# Redesigning a helical minibinder for a fumarylacetoacetate hydrolase family protein

The target is a bacterial fumarylacetoacetate hydrolase family protein, possibly one domain of it: MYIRFEYKNKIKEGFLKDEKIALLDREMLAGGEPTSETVLVKDVTILAPCQPSKVVCVGLNYKDHAKEMNMEMPTEPLLFLKPSTSVIGDGEKIIAPPQSTRLDYEGELAIVIGQEAKNIDTKDSNKYIFGYSCANDFTARDLQLSDGQWARGKSFDTFCPIGPGIVKTINENDAEIELRVNGSLKQKSNLNQLIFNVDEIVSYISKQMTLLPGDIILTGTPHGVGTVVPGDTMTVSITGIGTLTNTLTQA

The binder is a 64-residue minibinder, which starts as: MTMKEFREEFFKYAKEKLKEFLKNGGTEEKYADFEHRMDELYAYFLQMLRKNGLLDDDDDDLRR

Here is the predicted structure of the unmutated complex.
């Protein structure tokens, strides 16, 4: 699993296996390969695994959610943005902004872009993907609803947890996604329920805007979206990736 | 169709879906998820109306 971390007051990138991190010979997005130099994961502070120029998000993207509510399935992706300043890593705190009284979690699969992509065909999408991570599309739902557009409700600092690292491959045909609040299961689905799959999403977005190395795509959230309060700890787990953990705190 | 007409039609649709939600064992706990879904559908339907040139009125009076 590729990770970005702080060690002895320096930011480094490595490949984590069995509690050991092999340092990369250069940045992961520049084609960095593991070296023989290792550090222990317990000796580092994990950071967000990349620094995107933008986060592009997809709504209405789970089949089982649409069927449960007997609602229409979209014929094209519904897109929105989160700014790069919203991104935090595994173990970092989500900060409750004083402007909001209702904060909702949304567990999602994240796609990390590896190469500049513009006007690409679906069959070529995988060439432009670096890998995958867990995400929480954290939302001030009261502000999203009252504003009538989503820029503010989606975009507070800390509202885009990503982590714990990046894996190169996933099994889209059979991978569970779940979110727990204080250990209690709140969301559970499978990546085979995506209405628009990974390749379709990457292709579609690349025809709307240029995707840059390190950019993140959030692929949608399954049923079971709900509200949290300061002190609550959320976990997002995806088969073949790992577990992203963040606690909501007072501003 | 105007923004006003769209909002009225969406409200009718949302009322029907709320009735189904309640009949299918919807609870106060699950309402946050239902409301989130309805907000996404509103945005999606509006996107499709605009894309297909079916929204006749972009009147500033509807930008409240």
């Amino acid at each position: 699993m590729y990770i970005r971390f702080e060690y002895k007051n320096k930011i480094k990138e490595g490949f984590l296996k069995d509690e050991k991190i092999a340092l990369l010979d250069r940045e992961m997005l520049a084609g960095g390969e593991p070296t023989s130099e290792t550090v222990l994961v317990k000796d580092v502070t994990i950071l967000a695994p990349c620094q995107p120029s933008k986060v592009v998000c997809v709504g209405l993207n789970y089949k089982d959610h649409a069927k449960e509510m007997n609602m229409e399935m979209p014929t094209e992706p519904l897109l929105f943005l989160k700014p790069s300043t919203s991104v935090i890593g595994d173990g970092e705190k989500i900060i409750a902004p004083p402007q909001s009284t209702r904060l909702d979690y949304e567990g999602e699969l994240a796609i990390v872009i590896g190469q500049e992509a513009k006007n690409i065909d679906t069959k070529d999408s995988n060439k432009y993907i670096f890998g995958y991570s867990c995400a929480n599309d954290f939302t001030a739902r009261d502000l999203q609803l009252s504003d009538g557009q989503w820029a503010r409700g989606k975009s507070f600092d800390t509202f885009c947890p990503i982590g714990p690292g990046i894996v190169k491959t996933i099994n889209e045909n059979d991978a569970e996604i779940e979110l727990r609040v204080n250990g209690s299961l709140k969301q559970k689905s499978n990546l085979n329920q995506l209405i628009f799959n990974v390749d379709e999403i990457v292709s579609y977005i690349s025809k709307q805007m240029t995707l840059l190395p390190g950019d993140i795509i959030l692929t949608g959230t399954p049923h079971g979206v709900g509200t949290v309060v300061p002190g609550d700890t959320m976990t997002v787990s995806i088969t073949g990736i790992g577990t992203l953990t963040n606690t909501l705190t007072q501003a | 169709m105007t923004m006003k007409e769209f909002r009225e039609e969406f409200f009718k649709y949302a009322k029907e879906k709320l009735k189904e939600f309640l009949k299918n064992g919807g609870t106060e706990e699950k309402y946050a998820d239902f409301e989130h879904r309805m907000d996404e559908l509103y945005a999606y339907f509006l996107q499709m109306l605009r894309k297909n040139g079916l929204l006749d009125d972009d009147d500033d009076d509807l930008r409240r």

Every structure and every outcome below is computed, not measured, so read each binding effect as a prediction from modelled complexes.

1. Q: What happens when Glu20Asn on the binder's first helix is combined with His36Lys on its second? Glu20 hydrogen-bonds to the target's Asn70, while His36 hydrogen-bonds to the target's Arg141 and packs against Arg141 and Val225. A: Predicted affinity is far lower, and the starting design remains the incumbent. The model finds no reliable placement for this variant, so its new contacts cannot be read. One likely problem is that Lys36 brings a positive charge towards Arg141, which is also positive.

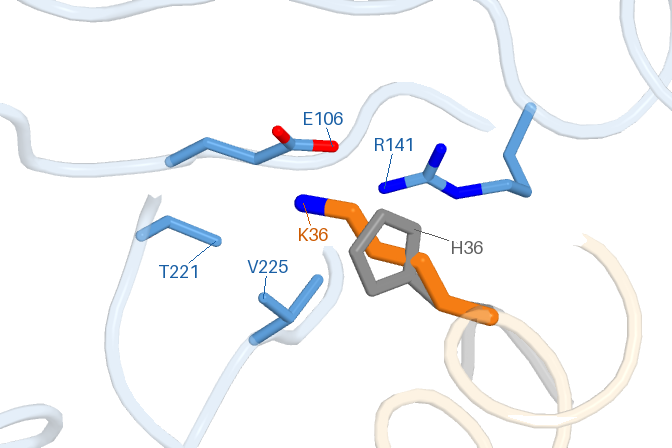
His36Lys near the target's Glu106, Arg141, Thr221 and Val225, laid onto the earlier design's pose, with the old side chain gray, the new one orange and the target blue. Each close-up shows one of several predicted models, with close polar atoms joined by dashes; the description keeps to bonds found in a majority of the models.

2. Q: How does the second helix respond to Glu35Lys with Tyr44Asp? Glu35 forms a salt bridge with the target's Arg102 and packs on Leu145. Tyr44 packs on the target's Leu60 and Pro74 and hydrogen-bonds to Thr75, including its backbone. A: The calculation strongly disfavors the pair, and the incumbent stays. Again no trustworthy pose emerges. Lys35 would set positive against positive at Arg102, and Asp44 lacks the aromatic ring that covers Leu60 and Pro74; either could contribute.

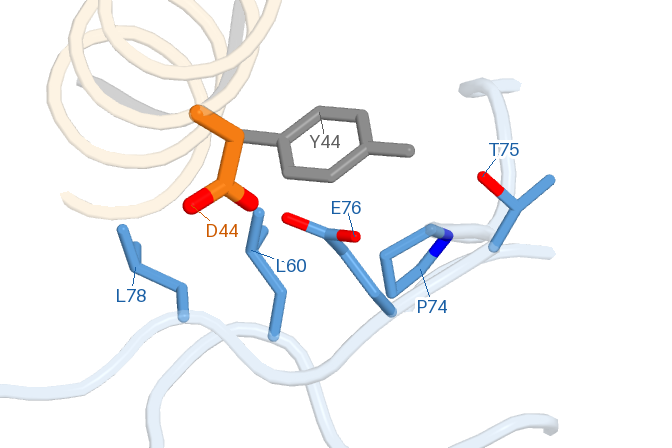
Tyr44Asp near the target's Leu60, Pro74, Thr75, Glu76 and Leu78, laid onto the earlier design's pose.

3. Q: Can position 36 take an uncharged polar chain, in His36Gln, alongside Lys51Val? His36 still contacts the target's Arg141 and Val225, and Lys51 packs on and salt-bridges Glu76. A: This step underperforms the incumbent by a wide margin in silico, so neither substitution is kept. The binder shifts, Gln36 merely grazes the target's His65, and Val51 holds no steady contact. Lys17 loses its packing on Met71, and Asp33 loses its hydrogen bond to His65 and its packing on Val225. Losing the charge partner for Glu76 may be part of the cause.

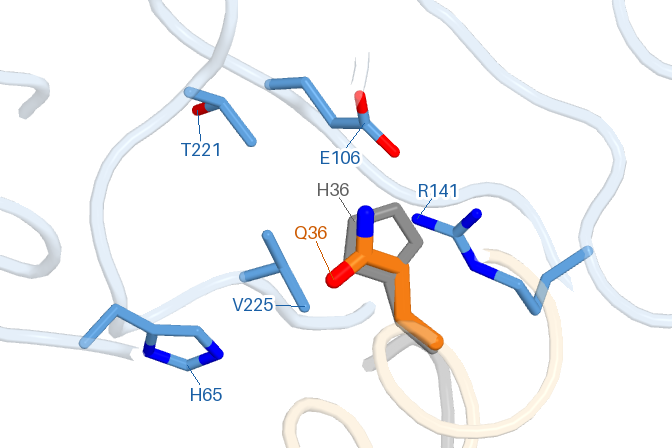
His36Gln near the target's His65, Glu106, Arg141, Thr221 and Val225.

4. Q: What if position 36 becomes small, in His36Ser, while Met48Gln changes a residue further along the same helix? His36 contacts the target's Arg141 and Val225; Met48 packs on Glu76. A: The modelled interface improves, and this design becomes the incumbent. Ser36 keeps a hydrogen bond to Arg141, and Gln48 gains one to Glu76, though neighboring Gln47 gives up its own bond to that residue. A polar side chain plausibly suits charged Glu76 better than methionine does.

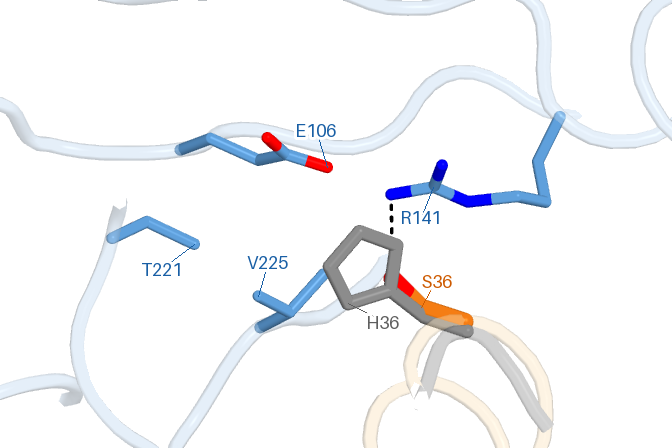
His36Ser near the target's Glu106, Arg141, Thr221 and Val225.

5. Q: Is a greasy residue tolerated at position 33, in Asp33Ile, together with Phe45Ser? Asp33 hydrogen-bonds to the target's His65 and to the backbone of Gly224 and Val225, and packs on His65, Met69, His223, Gly224 and Val225. Phe45 only brushes Glu72. A: The substitutions are predicted to destabilize the complex severely, and the incumbent is unchanged. No dependable pose is found. Isoleucine's side chain cannot form hydrogen bonds, which probably matters at a site where aspartate makes several.

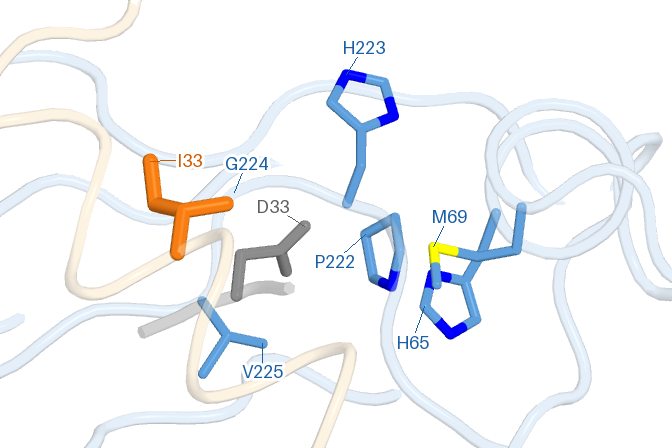
Asp33Ile near the target's His65, Met69, Pro222, His223, Gly224 and Val225.

6. Q: Does more bulk help, with Ala32Arg near the start of the second helix and Lys51Tyr further along? Ala32 packs on the target's Gly226, and Lys51 packs on and salt-bridges Glu76. A: Predicted affinity is lower, so the incumbent holds its place. Arg32 packs on the target's Arg102 but sits close to its like charge, and Tyr51 still packs on Glu76 without the salt bridge. Gln47 and Gln48 pick up contacts nearby, evidently without making up the difference. Unfavorable charge at Arg102 is a reasonable suspect.

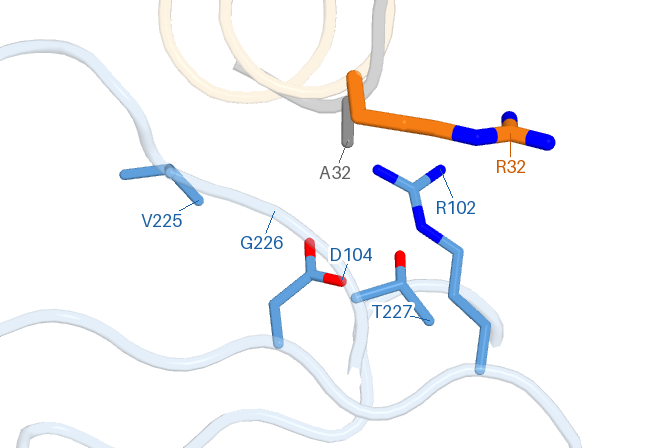
Ala32Arg near the target's Arg102, Asp104, Val225, Gly226 and Thr227.

7. Q: What do two modest changes do, Asp33Asn and Ser36Thr? Asp33 has the hydrogen bonds and packing described in step 5, and Ser36 hydrogen-bonds to the target's Arg141. A: The pair underperforms in silico, and neither substitution is carried forward. Asn33 keeps its hydrogen bonds to the backbone of Gly224 and Val225 but loses the one to His65, along with packing on His65 and Met69. Thr36 keeps its bond to Arg141 and adds packing there and on Val225. The lost contacts at position 33 may therefore outweigh the gains at 36.

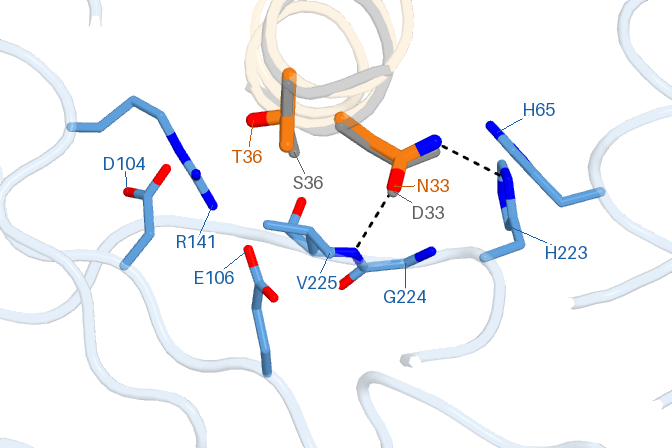
Asp33Asn and Ser36Thr near the target's His65, Asp104, Glu106, Arg141, His223, Gly224 and Val225.

8. Q: How does the middle of the second helix take Arg37Phe with Leu41Met? Arg37 packs on the target's Leu60, His65, Met69 and Met71, and Leu41 packs on Leu60 and Met71. A: This design outperforms the incumbent in silico and replaces it. Phe37 keeps all those contacts and adds Ala66, while Met41 touches the same two residues as before. Phe34 loses its packing on Met71. An uncharged aromatic ring plausibly fits this largely hydrophobic patch better than a charged arginine.

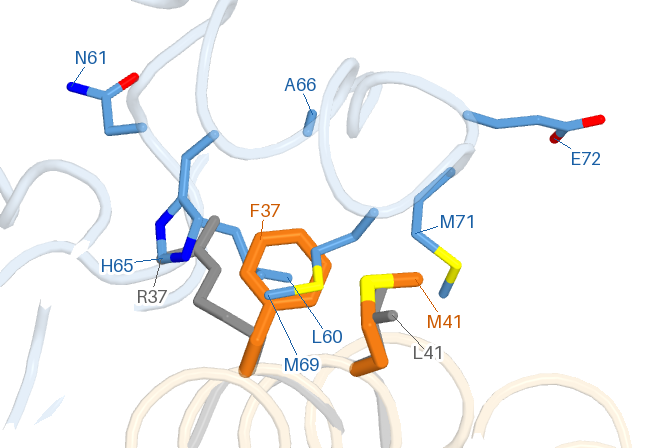
Arg37Phe and Leu41Met near the target's Leu60, Asn61, His65, Ala66, Met69, Met71 and Glu72.

9. Q: Can Glu40Leu remove a charge while Gln48His alters the contact with Glu76? Glu40 hydrogen-bonds to the backbone of the target's Leu60 and packs on Leu60 and Trp150, but lies near like-charged Glu106. Gln48 hydrogen-bonds to Glu76. A: The modelled interface deteriorates sharply, and the incumbent stays. Leu40 retains the packing without the hydrogen bond, and His48 has no steady contact. Two lost polar contacts may cost more than the relief from Glu106 returns.

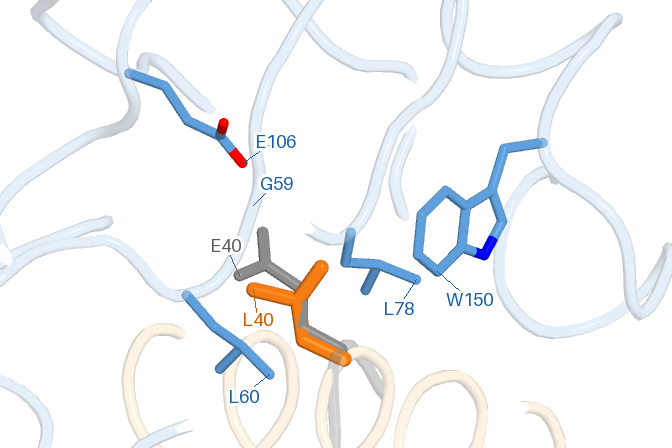
Glu40Leu near the target's Gly59, Leu60, Leu78, Glu106 and Trp150.

10. Q: What follows from making two acidic positions hydrophobic, Glu29Phe and Glu35Val? Glu29 only skims the target's Lys186, whereas Glu35 salt-bridges Arg102 and packs on Leu145. A: The calculation disfavors the pair heavily, leaving the incumbent in place. The model gives no pose firm enough to interpret. Valine cannot pair with the charge on Arg102, a likely contributor.

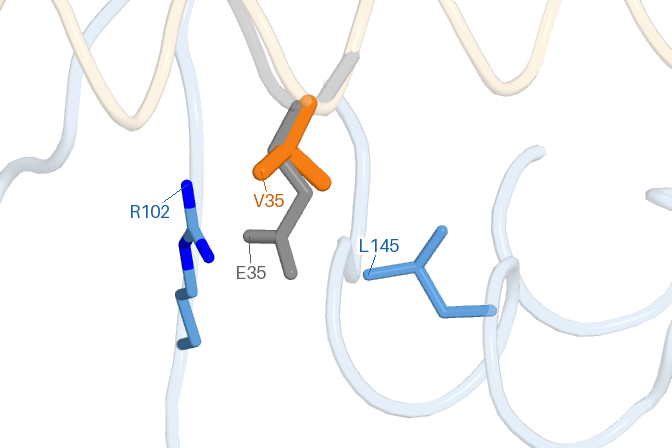
Glu35Val near the target's Arg102 and Leu145.

11. Q: Are charge-preserving swaps safer, with Lys17Arg on the first helix and Glu35Asp on the second? Lys17 hydrogen-bonds to the backbone of the target's Asn70 and packs on Met71; Glu35 has the contacts given in step 10. A: Predicted affinity still falls, though not as drastically, and both substitutions are dropped. Arg17 makes only faint contact with Asn70 and Met71. Asp35 keeps the salt bridge but not the packing on Leu145, perhaps because it is shorter. The backbone of Ala32 gains a hydrogen bond to Arg102.

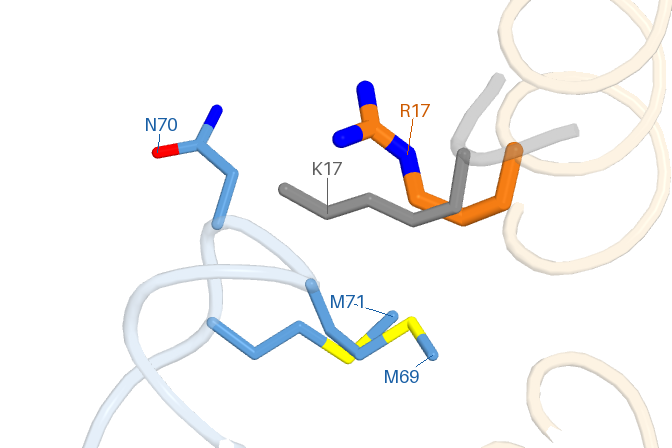
Lys17Arg near the target's Met69, Asn70 and Met71.

12. Q: How much do two polar contacts matter when Asp39Ser meets Lys51Asn? Asp39 hydrogen-bonds to the target's Gln144 and Trp150 and packs on Leu145 and Trp150. Lys51 packs on and salt-bridges Glu76. A: The prediction is essentially level, and the incumbent is retained. Ser39 touches its surroundings only lightly, while Asn51 replaces the salt bridge with a hydrogen bond to Glu76. New contacts from Asp33 to His65 and from Gln47 to Glu76 may offset the losses.

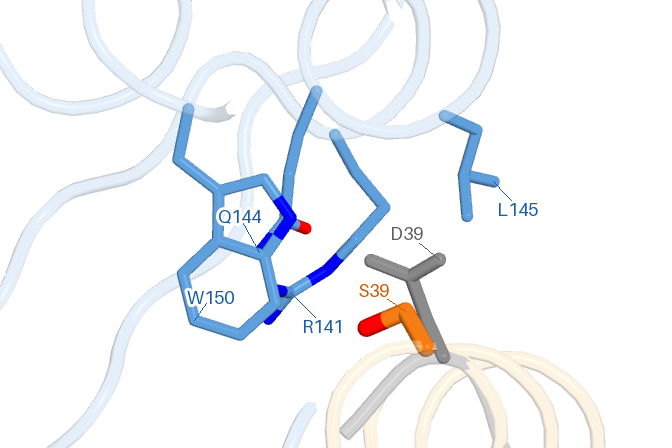
Asp39Ser near the target's Arg141, Gln144, Leu145 and Trp150.

13. Q: What happens with Ala32Gly and Phe34Lys near the start of the second helix? Ala32 lightly touches the target's Arg102, Asp104, Val225, Gly226 and Thr227, and Phe34 packs on Met69. A: The pair is predicted to destabilize the complex badly, and the incumbent survives. No reliable pose appears. Exchanging an aromatic ring for a charged chain beside Met69 is a plausible reason, but glycine's added flexibility in a helix could also contribute.

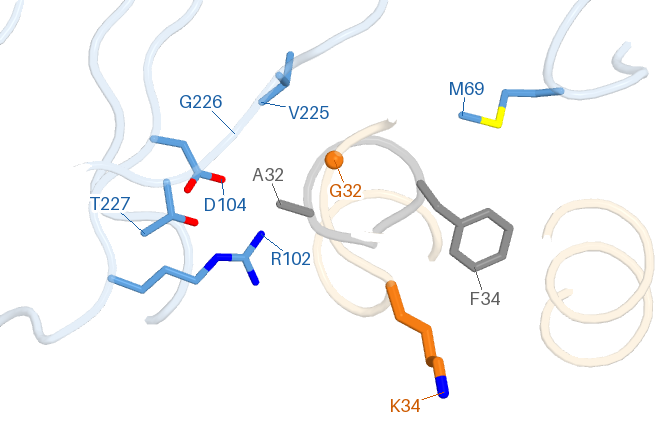
Ala32Gly and Phe34Lys near the target's Met69, Arg102, Asp104, Val225, Gly226 and Thr227, laid onto the earlier design's pose.

14. Q: Can position 39 do without polarity, in Asp39Val, when Phe21Trp is made on the first helix? Asp39 has the contacts listed in step 12, and Phe21 has no steady contact with the target. A: The calculation favors this design, which becomes the incumbent. Val39 packs on Gln144, Leu145 and Trp150 without Asp39's hydrogen bonds, Trp21 lightly touches Met69, and Ser36 gains packing on Val225. Hydrophobic contact beside Leu145 and Trp150 probably helps, though the two substitutions are not separated.

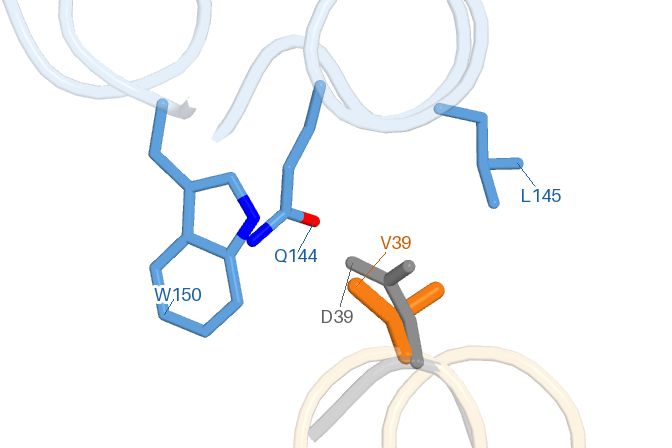
Asp39Val near the target's Gln144, Leu145 and Trp150.

15. Q: Does trimming a hydroxyl in Tyr13Phe, alongside Lys30Arg, change anything? Tyr13 slightly touches the target's Met71, and Lys30 has no steady contact. A: Predicted affinity barely moves, so the incumbent is kept. Phe13 packs on Met71, Arg30 forms a salt bridge with Glu68, and Glu20 packs on Asn70. However, Asp33 loses packing on Met69 and Met38 loses packing on Met71, so gains and losses may roughly cancel.

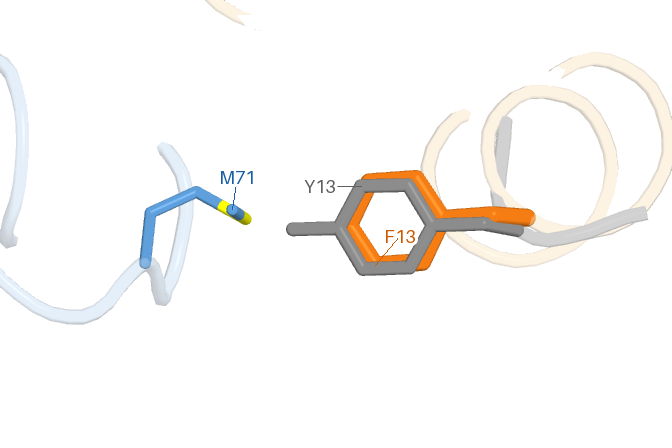
Tyr13Phe near the target's Met71.

The overall best is the design from step 14, predicted to be far better than the start: MTMKEFREEFFKYAKEKLKEWLKNGGTEEKYADFESFMVEMYAYFLQQLRKNGLLDDDDDDLRR

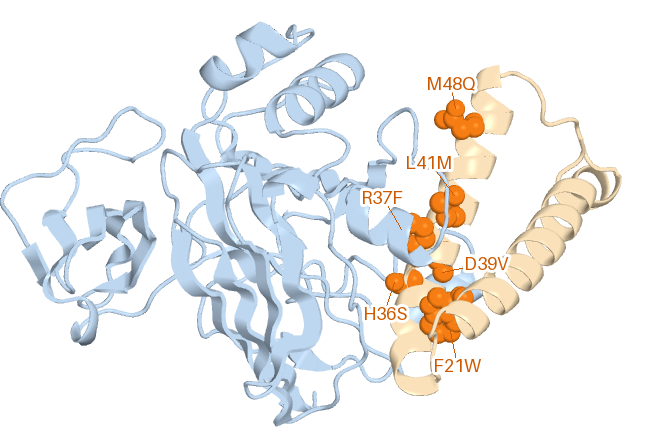
The whole final complex, with the target pale blue, the binder pale orange and the side chains that differ from the start shown as orange spheres.

What does this target want from a binder? The predictions favor a second helix that combines a hydrophobic middle with well-placed polar anchors. Phenylalanine at 37 and methionine at 41 suit the patch around Leu60, Met69 and Met71, though they were tested only together. Aromatic residues at 34 and 44 also look worth keeping. At 39, valine looks promising beside Leu145 and Trp150, while serine appears tolerable.

Among the anchors, position 35 most clearly calls for glutamate facing Arg102: lysine, valine and even aspartate all appear in weaker designs, each with a partner change. Aspartate at 33 is similarly favored over isoleucine and asparagine. Glutamate at 40 and lysine at 17 also seem best left alone. Near Glu76, glutamine at 48 and lysine at 51 look suitable, and asparagine at 51 may be acceptable.

At 36, serine has the best support; lysine, glutamine and threonine all appear in poorer designs. The main things to avoid are extra positive charge near Arg102 or Arg141, and loss of the polar contacts at 33 and 35. Because every step pairs two substitutions, these remain leads for single-change tests, not settled rules.